# Mutations in a nanobody designed against a GIY-YIG domain protein

The target is a GIY-YIG domain-containing protein from Planctomycetota.

Target sequence: MSRRTRRLHHRIYVVELDPAVRRERRFIRQNRYTKPGQTCLYVGSTGLDPLIRYANHLRGHKGCPLVRRHAIRLRPDLFADFPAMTWADAVATEEAWAKELREAGYAVYQH

Starting nanobody, numbered sequentially along the chain: QVQLQESGGGLVQPGGSLRLSCAASGTIVSRTTMGWYRQAPGKERELVASIISDGRALYAESVEGRFTISRDNVKNTLYLQMNSLKPEDTAMYYCRDLRTNSWGQGTQVTVSS

Here is the predicted structure of the unmutated complex.
Amino acid sequence: MSRRTRRLHHRIYVVELDPAVRRERRFIRQNRYTKPGQTCLYVGSTGLDPLIRYANHLRGHKGCPLVRRHAIRLRPDLFADFPAMTWADAVATEEAWAKELREAGYAVYQH
Amino acid sequence: QVQLQESGGGLVQPGGSLRLSCAASGTIVSRTTMGWYRQAPGKERELVASIISDGRALYAESVEGRFTISRDNVKNTLYLQMNSLKPEDTAMYYCRDLRTNSWGQGTQVTVSS
Repeated sequence: MSRRTRRLHHRIYVVELDPAVRRERRFIRQNRYTKPGQTCLYVGSTGLDPLIRYANHLRGHKGCPLVRRHAIRLRPDLFADFPAMTWADAVATEEAWAKELREAGYAVYQH
Repeated sequence: QVQLQESGGGLVQPGGSLRLSCAASGTIVSRTTMGWYRQAPGKERELVASIISDGRALYAESVEGRFTISRDNVKNTLYLQMNSLKPEDTAMYYCRDLRTNSWGQGTQVTVSS
């Protein structure tokens, strides 16, 4: 049930990954036919500030090991324009945005 | 090549309504995240509303409850219905295809008594 007082605390974020990520089994499972030169991305959603969530990945706190090992930088050009949203909208938007980025030619990993 | 053309702007009194249209070609509005942005003189361009490829709408807090984003997949057109307009809504309004980072040329909305 959606109301004006619902918690709009969740955001989409995107991390660019080093191409070495293509050797990761979990990445391969989602990206079976990657091409040389294809940019690799991680797409997620969070109830935290994306910078804080990103830092948590890098230090291994409740993060994705694949991001910890391969992160190059956040890509705010690919996410900063999304507004804060509910948790349910963030989950659905993460899924839809990952699909759109794949159609745009990115190799996308979701945890 | 993606082409986006906005229309429907104009001069309106406070409390009035306008409907903006964005005719798209080279992209399919139902398969991409589309957005309306606005830029007032001397300010940064800001998101007003977006419609995700799955059809869900997201709004900036300042317009929630007053503006409605929608699309017509047959006409391949994005809409912004703007109700209860305020002077602070005065801006150039732009249509954007977020997936391709493509922008229209804009349509002016002026809210003044």

All structures and binding changes here are computed predictions, not measurements.

(1) Mutating the binder at Thr33→Asp and Arg99→Lys is predicted to weaken binding. In the starting design, Thr33 of CDR1 rests on target Trp97 and hydrogen-bonds to target Glu100, while Arg99 of CDR3 lies against target Glu100 and Ala104. The mutant cannot be placed reliably. Asp33 may repel the glutamate, although the two mutations are not separated. The starting design remains the incumbent.

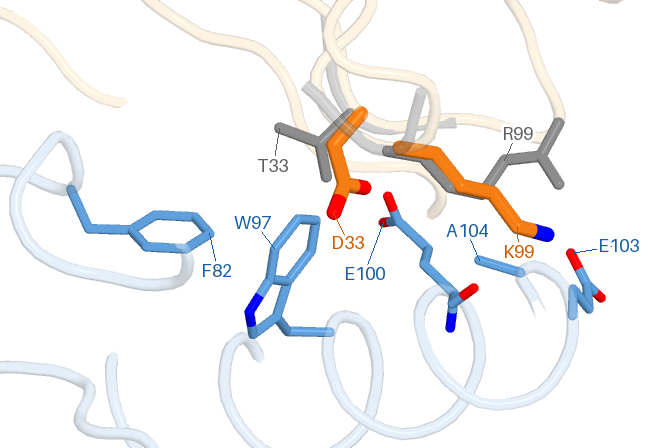
Thr33→Asp and Arg99→Lys overlaid on the earlier pose, with old side chains in gray, new ones in orange, and target Phe82, Trp97, Glu100, Glu103 and Ala104 in blue. The close-ups each come from a single predicted structure, whose polar contacts are dashed; the description keeps to bonds found in a majority of the models.

(2) Ile52→Gln is predicted to be strongly deleterious. The CDR2 isoleucine contacts target Phe82, and no dependable binding mode emerges with glutamine. A polar amide is probably a poor substitute for hydrocarbon beside this aromatic ring.

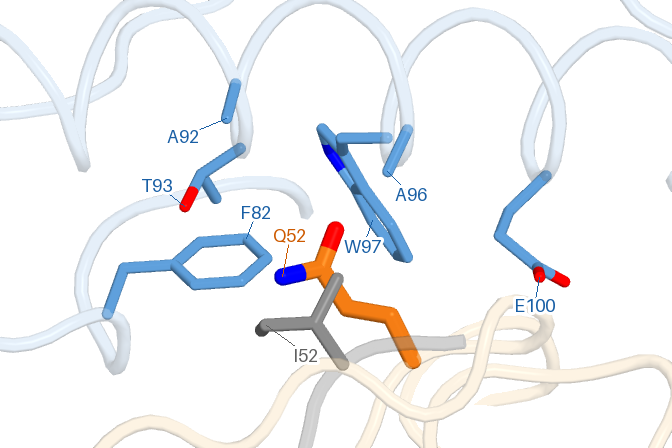
Ile52→Gln with target Phe82, Thr93, Ala96 and Trp97.

(3) Thr32→Ile is favored by the calculation and enters the incumbent. Both side chains at this CDR1 position only graze target Glu100, and binder Arg56 loses a hydrogen bond to the backbone of target Ala92. These contacts do not explain the gain.

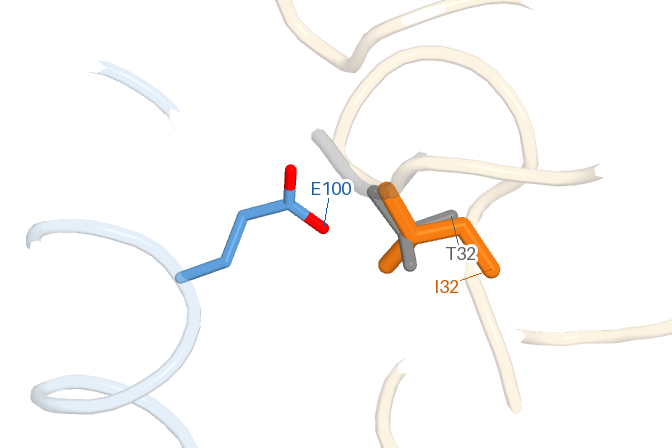
Thr32→Ile beside target Glu100.

(4) With Asp54→Phe and Arg56→Trp, the modelled interface deteriorates sharply. Asp54 of CDR2 only brushes target Ala92 and Ala96, but Arg56 forms a salt bridge with target Asp89 and hydrogen-bonds to its backbone and to target Thr93. The mutant has no reliable pose, which could reflect the loss of these polar contacts or the bulk of two rings.

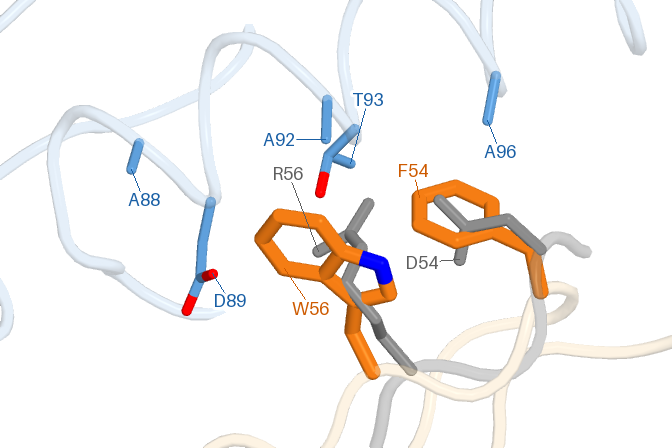
Asp54→Phe and Arg56→Trp with target Asp89, Ala92, Thr93 and Ala96.

(5) Pairing Asp54→Phe with Arg99→Phe is predicted to weaken binding greatly. The incumbent's Arg99 lies against target Trp97, Glu100 and Ala104, whereas the mutant's contacts are uncertain. Removing a positive charge near the glutamate may be costly, but Phe54, shared with the previous mutant, could also be responsible.

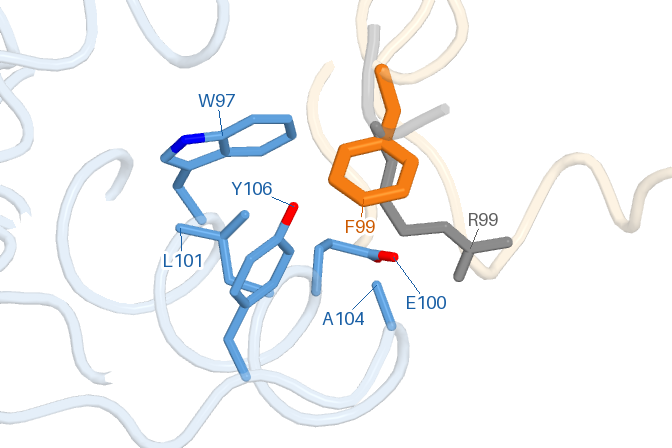
Arg99→Phe with target Trp97, Glu100, Leu101, Ala104 and Tyr106.

(6) The combination of Thr33→Asp, Arg56→Ser, Leu58→Phe and Leu98→Phe is strongly disfavored by the calculation. Besides the polar contacts of positions 33 and 56, it alters two packing sites: Leu58 on target Pro83, Met85 and Asp89, and Leu98 on target Asp81, Phe82 and Trp97. No trustworthy complex results. Charge repulsion at Asp33 and the short reach of Ser56 are both plausible causes.

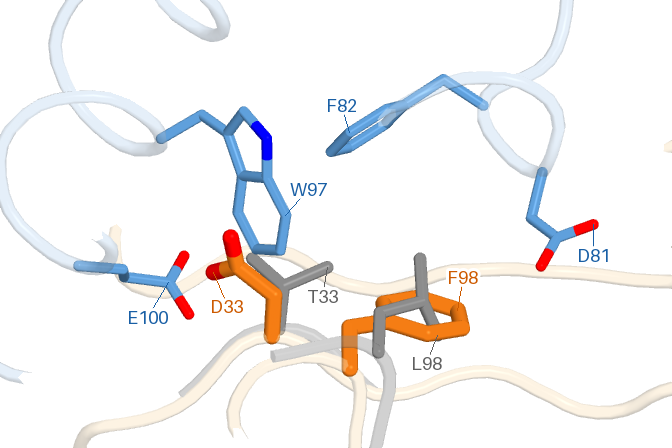
Leu98→Phe and Thr33→Asp overlaid on the earlier pose, with target Asp81, Phe82, Trp97 and Glu100.

(7) Arg31→Tyr with Thr33→Asn is predicted to be highly deleterious. In the incumbent, Arg31 scarcely reaches target Glu100, while Thr33 hydrogen-bonds to it and sits against target Phe82 and Trp97. The mutant's placement is unresolved. Asparagine lacks threonine's methyl group and may suit this partly aromatic site less well, though Tyr31 may contribute.

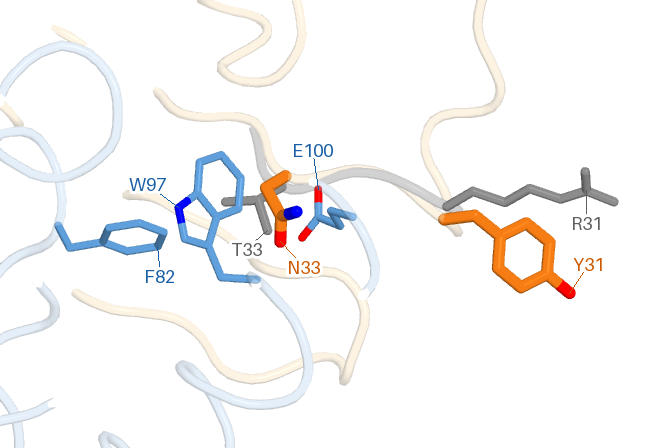
Thr33→Asn and Arg31→Tyr overlaid on the earlier pose, with target Phe82, Trp97 and Glu100.

(8) The calculation strongly disfavors Ser53→Thr with Asp54→Val. Ser53 hydrogen-bonds to target Glu100, and Asp54 sits at the edge of the contact, near target Ala92 and Ala96. Two adjacent β-branched residues might distort CDR2, but there is no reliable mutant pose to show this.

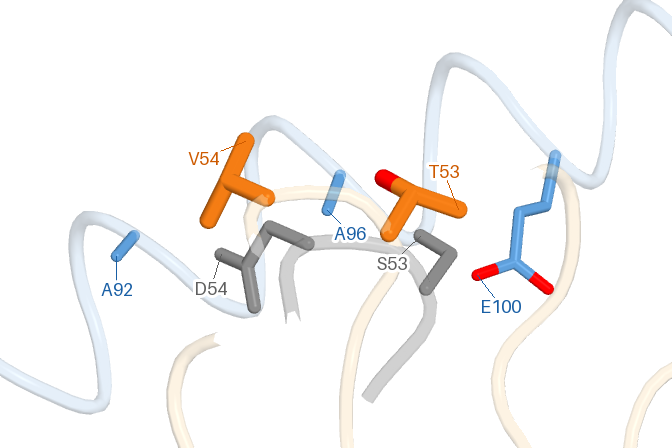
Ser53→Thr and Asp54→Val with target Ala92, Ala96 and Glu100.

(9) Ser53→Thr with Arg56→Lys is predicted to weaken binding markedly. The original pair makes polar contacts with target Glu100, Asp89 and Thr93, and the new contacts cannot be assigned. Lysine keeps the charge, which suggests that a cation at position 56 is not sufficient in this background.

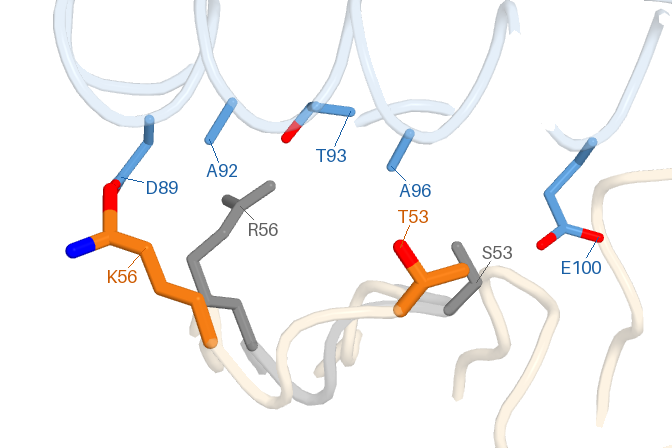
Arg56→Lys and Ser53→Thr with target Asp89, Ala92, Thr93, Ala96 and Glu100.

(10) Leu98→Trp is predicted to strengthen binding and is carried forward. The CDR3 tryptophan meets the same target residues as leucine, namely Asp81, Phe82 and Trp97, and its ring may cover this aromatic patch better. The gain comes despite lost contacts between binder Thr33 and target Phe82, and between binder Arg99 and target Trp97.

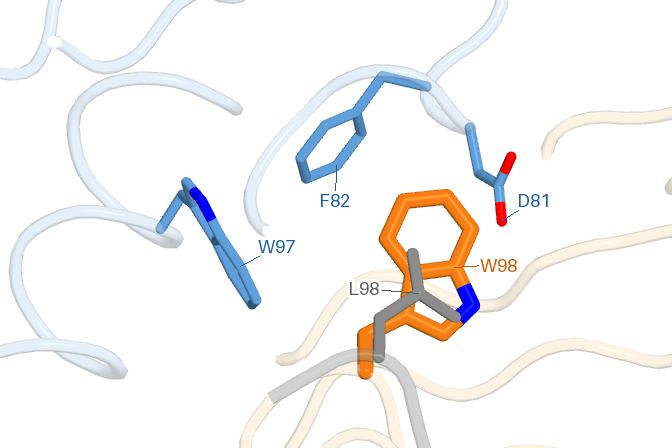
Leu98→Trp with target Asp81, Phe82 and Trp97.

(11) When Ile52→Gln, Ser53→Arg, Arg96→His and Arg99→Tyr are combined, the modelled interface deteriorates severely. The mutant, which has no dependable pose, gives up two salt-bridging residues: Arg96, paired with target Asp81, and Arg99, now paired with target Glu103. It also carries Gln52, already disfavored alone, so several causes are possible.

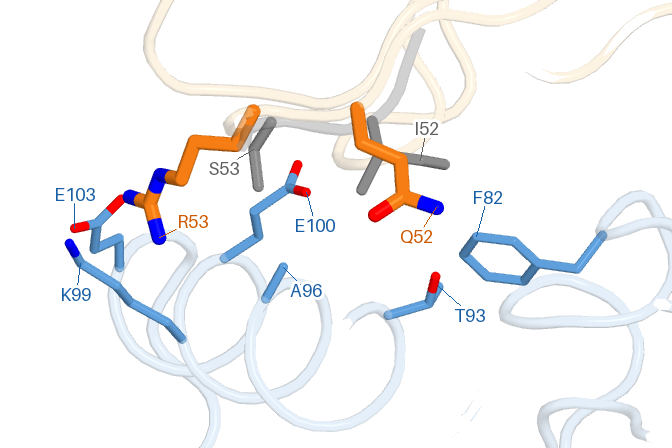
Ile52→Gln and Ser53→Arg overlaid on the earlier pose, with target Phe82, Thr93, Ala96, Lys99, Glu100 and Glu103.

(12) Arg56→His is predicted to be deleterious. Histidine keeps the contact with target Ala92 and the hydrogen bond to target Thr93, but the salt bridge to target Asp89 gives way to a hydrogen bond, and binder Ser53 stops packing against target Glu100. These losses may outweigh new contacts from binder Ile52, Leu58 and Glu61 to target Ala96, Phe82 and Leu8, respectively.

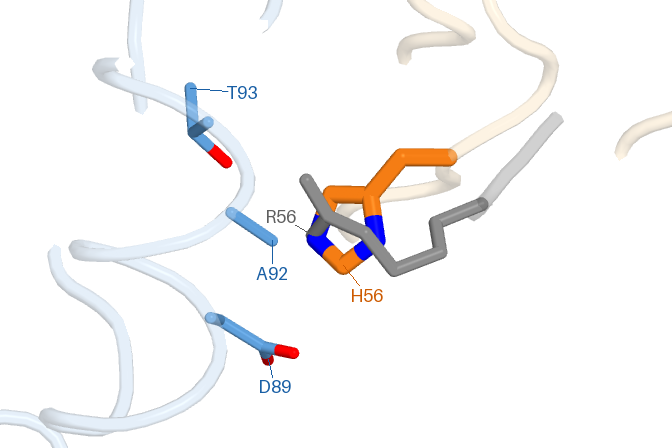
Arg56→His with target Asp89, Ala92 and Thr93.

(13) Arg96→Ala is predicted to weaken binding severely. The truncation removes the CDR3 salt bridge to target Asp81 and leaves no well-defined complex. As the only mutation present, it points to this arginine, and probably its charge pair, as an anchor.

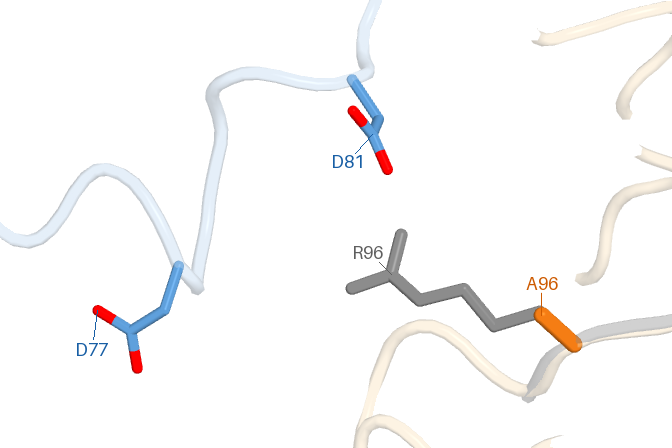
Arg96→Ala overlaid on the earlier pose, with target Asp77 and Asp81.

(14) Ser53→Thr with Arg56→His is predicted to be beneficial, and both enter the incumbent. Thr53 rests against target Glu100 without serine's hydrogen bond. His56 contacts target Ala92 and hydrogen-bonds to target Thr93, giving up the salt bridge to target Asp89, while binder Glu61 gains a contact with target Leu8. Comparison with mutant 12 shows that Thr53 helps alongside His56, although it was disfavored with Val54 or Lys56. The contacts offer no clear reason for this dependence on context.

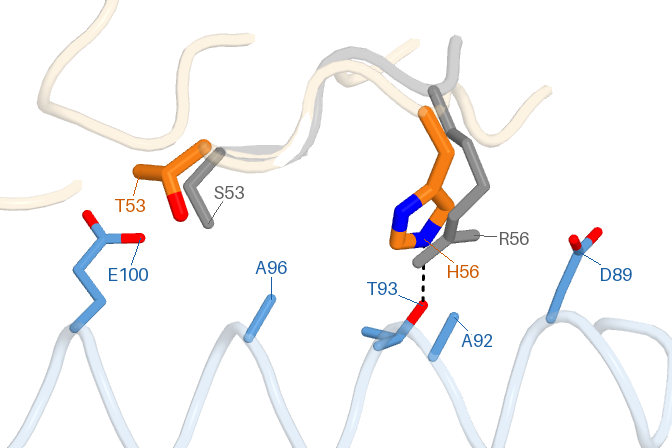
Arg56→His and Ser53→Thr with target Asp89, Ala92, Thr93, Ala96 and Glu100.

(15) Thr33→Ile is strongly disfavored by the calculation. Thr33 hydrogen-bonds to target Glu100 through both backbone and side chain, and the mutant cannot be positioned with confidence. Isoleucine keeps the β-branch but is larger and lacks the hydroxyl, suggesting that the site needs a compact hydrogen-bond donor.

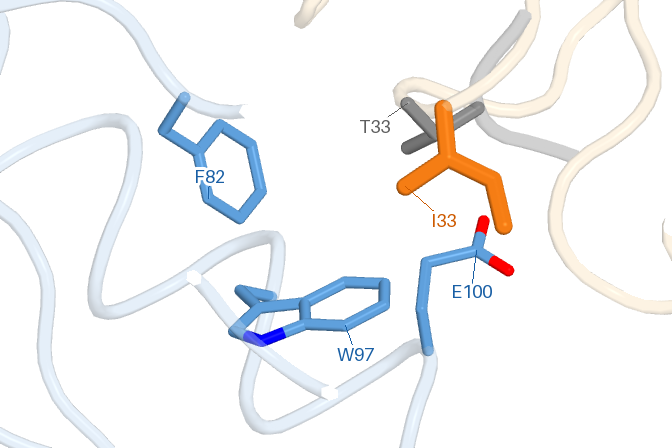
Thr33→Ile with target Phe82, Trp97 and Glu100.

(16) With Ile52→Phe and Tyr59→His, the modelled interface improves, and the mutant becomes the incumbent. Where Ile52 only skims target Phe82, Thr93 and Ala96, Phe52 packs against all three and target Trp97. Binder Leu47 shifts from target Pro83 to Asp81 and Phe82, and binder Thr33 gains packing against target Glu100. Position 59 hardly touches target Pro83 in either form, so better filling by Phe52 is the likelier explanation, though it is not tested alone.

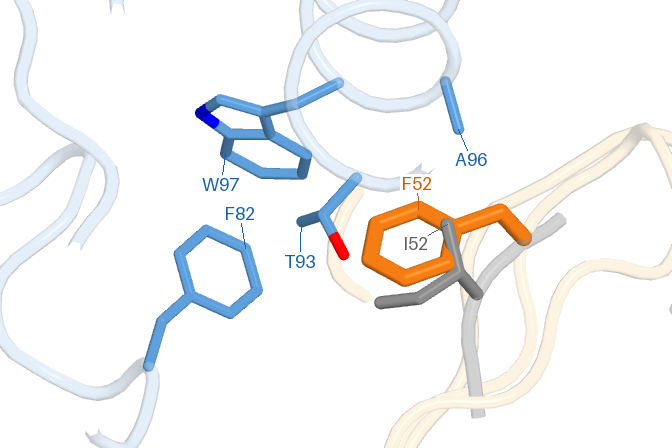
Ile52→Phe with target Phe82, Thr93, Ala96 and Trp97.

(17) Together, Arg31→Ser, Thr53→Ala, His59→Tyr and Trp98→Phe are predicted to strengthen binding, and all are retained. Ser31 and Ala53 make no steady contact, where Arg31 grazed target Glu103 and Thr53 grazed target Lys99 and Glu100. The restored Tyr59 remains marginal at target Pro83. Phe98 keeps the packing against target Phe82 and Trp97 but loses that against Asp81. The contacts do not account for the gain, and no single mutation can be credited.

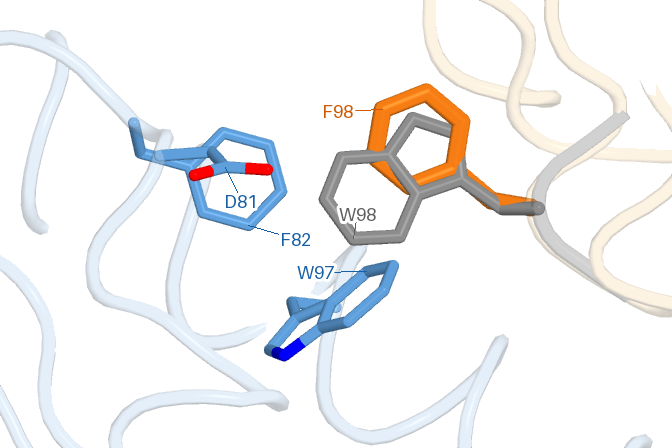
Trp98→Phe with target Asp81, Phe82 and Trp97.

Mutant 17 is the best design overall, with a confidently modelled interface that is greatly improved over the start. It carries Arg31→Ser, Thr32→Ile, Ile52→Phe, Ser53→Ala, Arg56→His and Leu98→Phe.

Final sequence: QVQLQESGGGLVQPGGSLRLSCAASGTIVSSITMGWYRQAPGKERELVASIFADGHALYAESVEGRFTISRDNVKNTLYLQMNSLKPEDTAMYYCRDFRTNSWGQGTQVTVSS

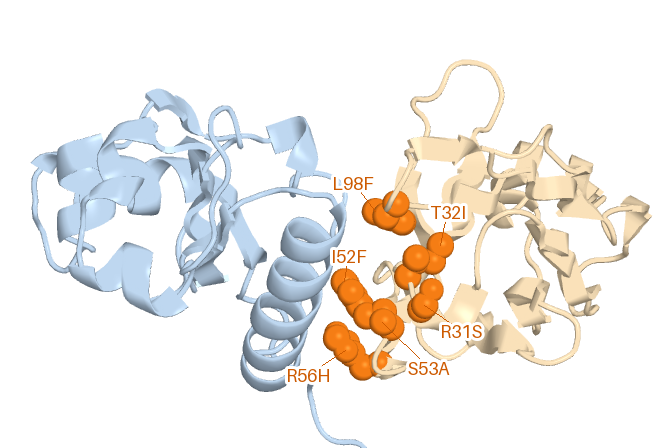
The final complex, with the target in pale blue, the binder in pale orange and side chains that differ from the start as orange spheres.

The predictions favor a binder that covers target Phe82 and Trp97 with aromatic side chains, Phe at position 52 and Phe or Trp at 98, and supplies partners for the neighboring acids. Target Asp81 takes a salt bridge from binder Arg96 and a hydrogen bond from framework Tyr37. Target Glu100 takes hydrogen bonds from binder Thr33 and a salt bridge from binder Arg99. Binder Leu47 and Leu58 add packing along the target loop from Asp81 to Met85. Position 56 suits a residue that hydrogen-bonds to target Thr93, either Arg or, with Thr or Ala at 53, His.

The calculation argues most directly against Gln at binder position 52, Ile at 33 and Ala at 96. It also disfavors every mutant with Asp or Asn at 33, a hydrophobic residue in place of Asp54, or a replacement for Arg99, although these appear only in combination with other mutations.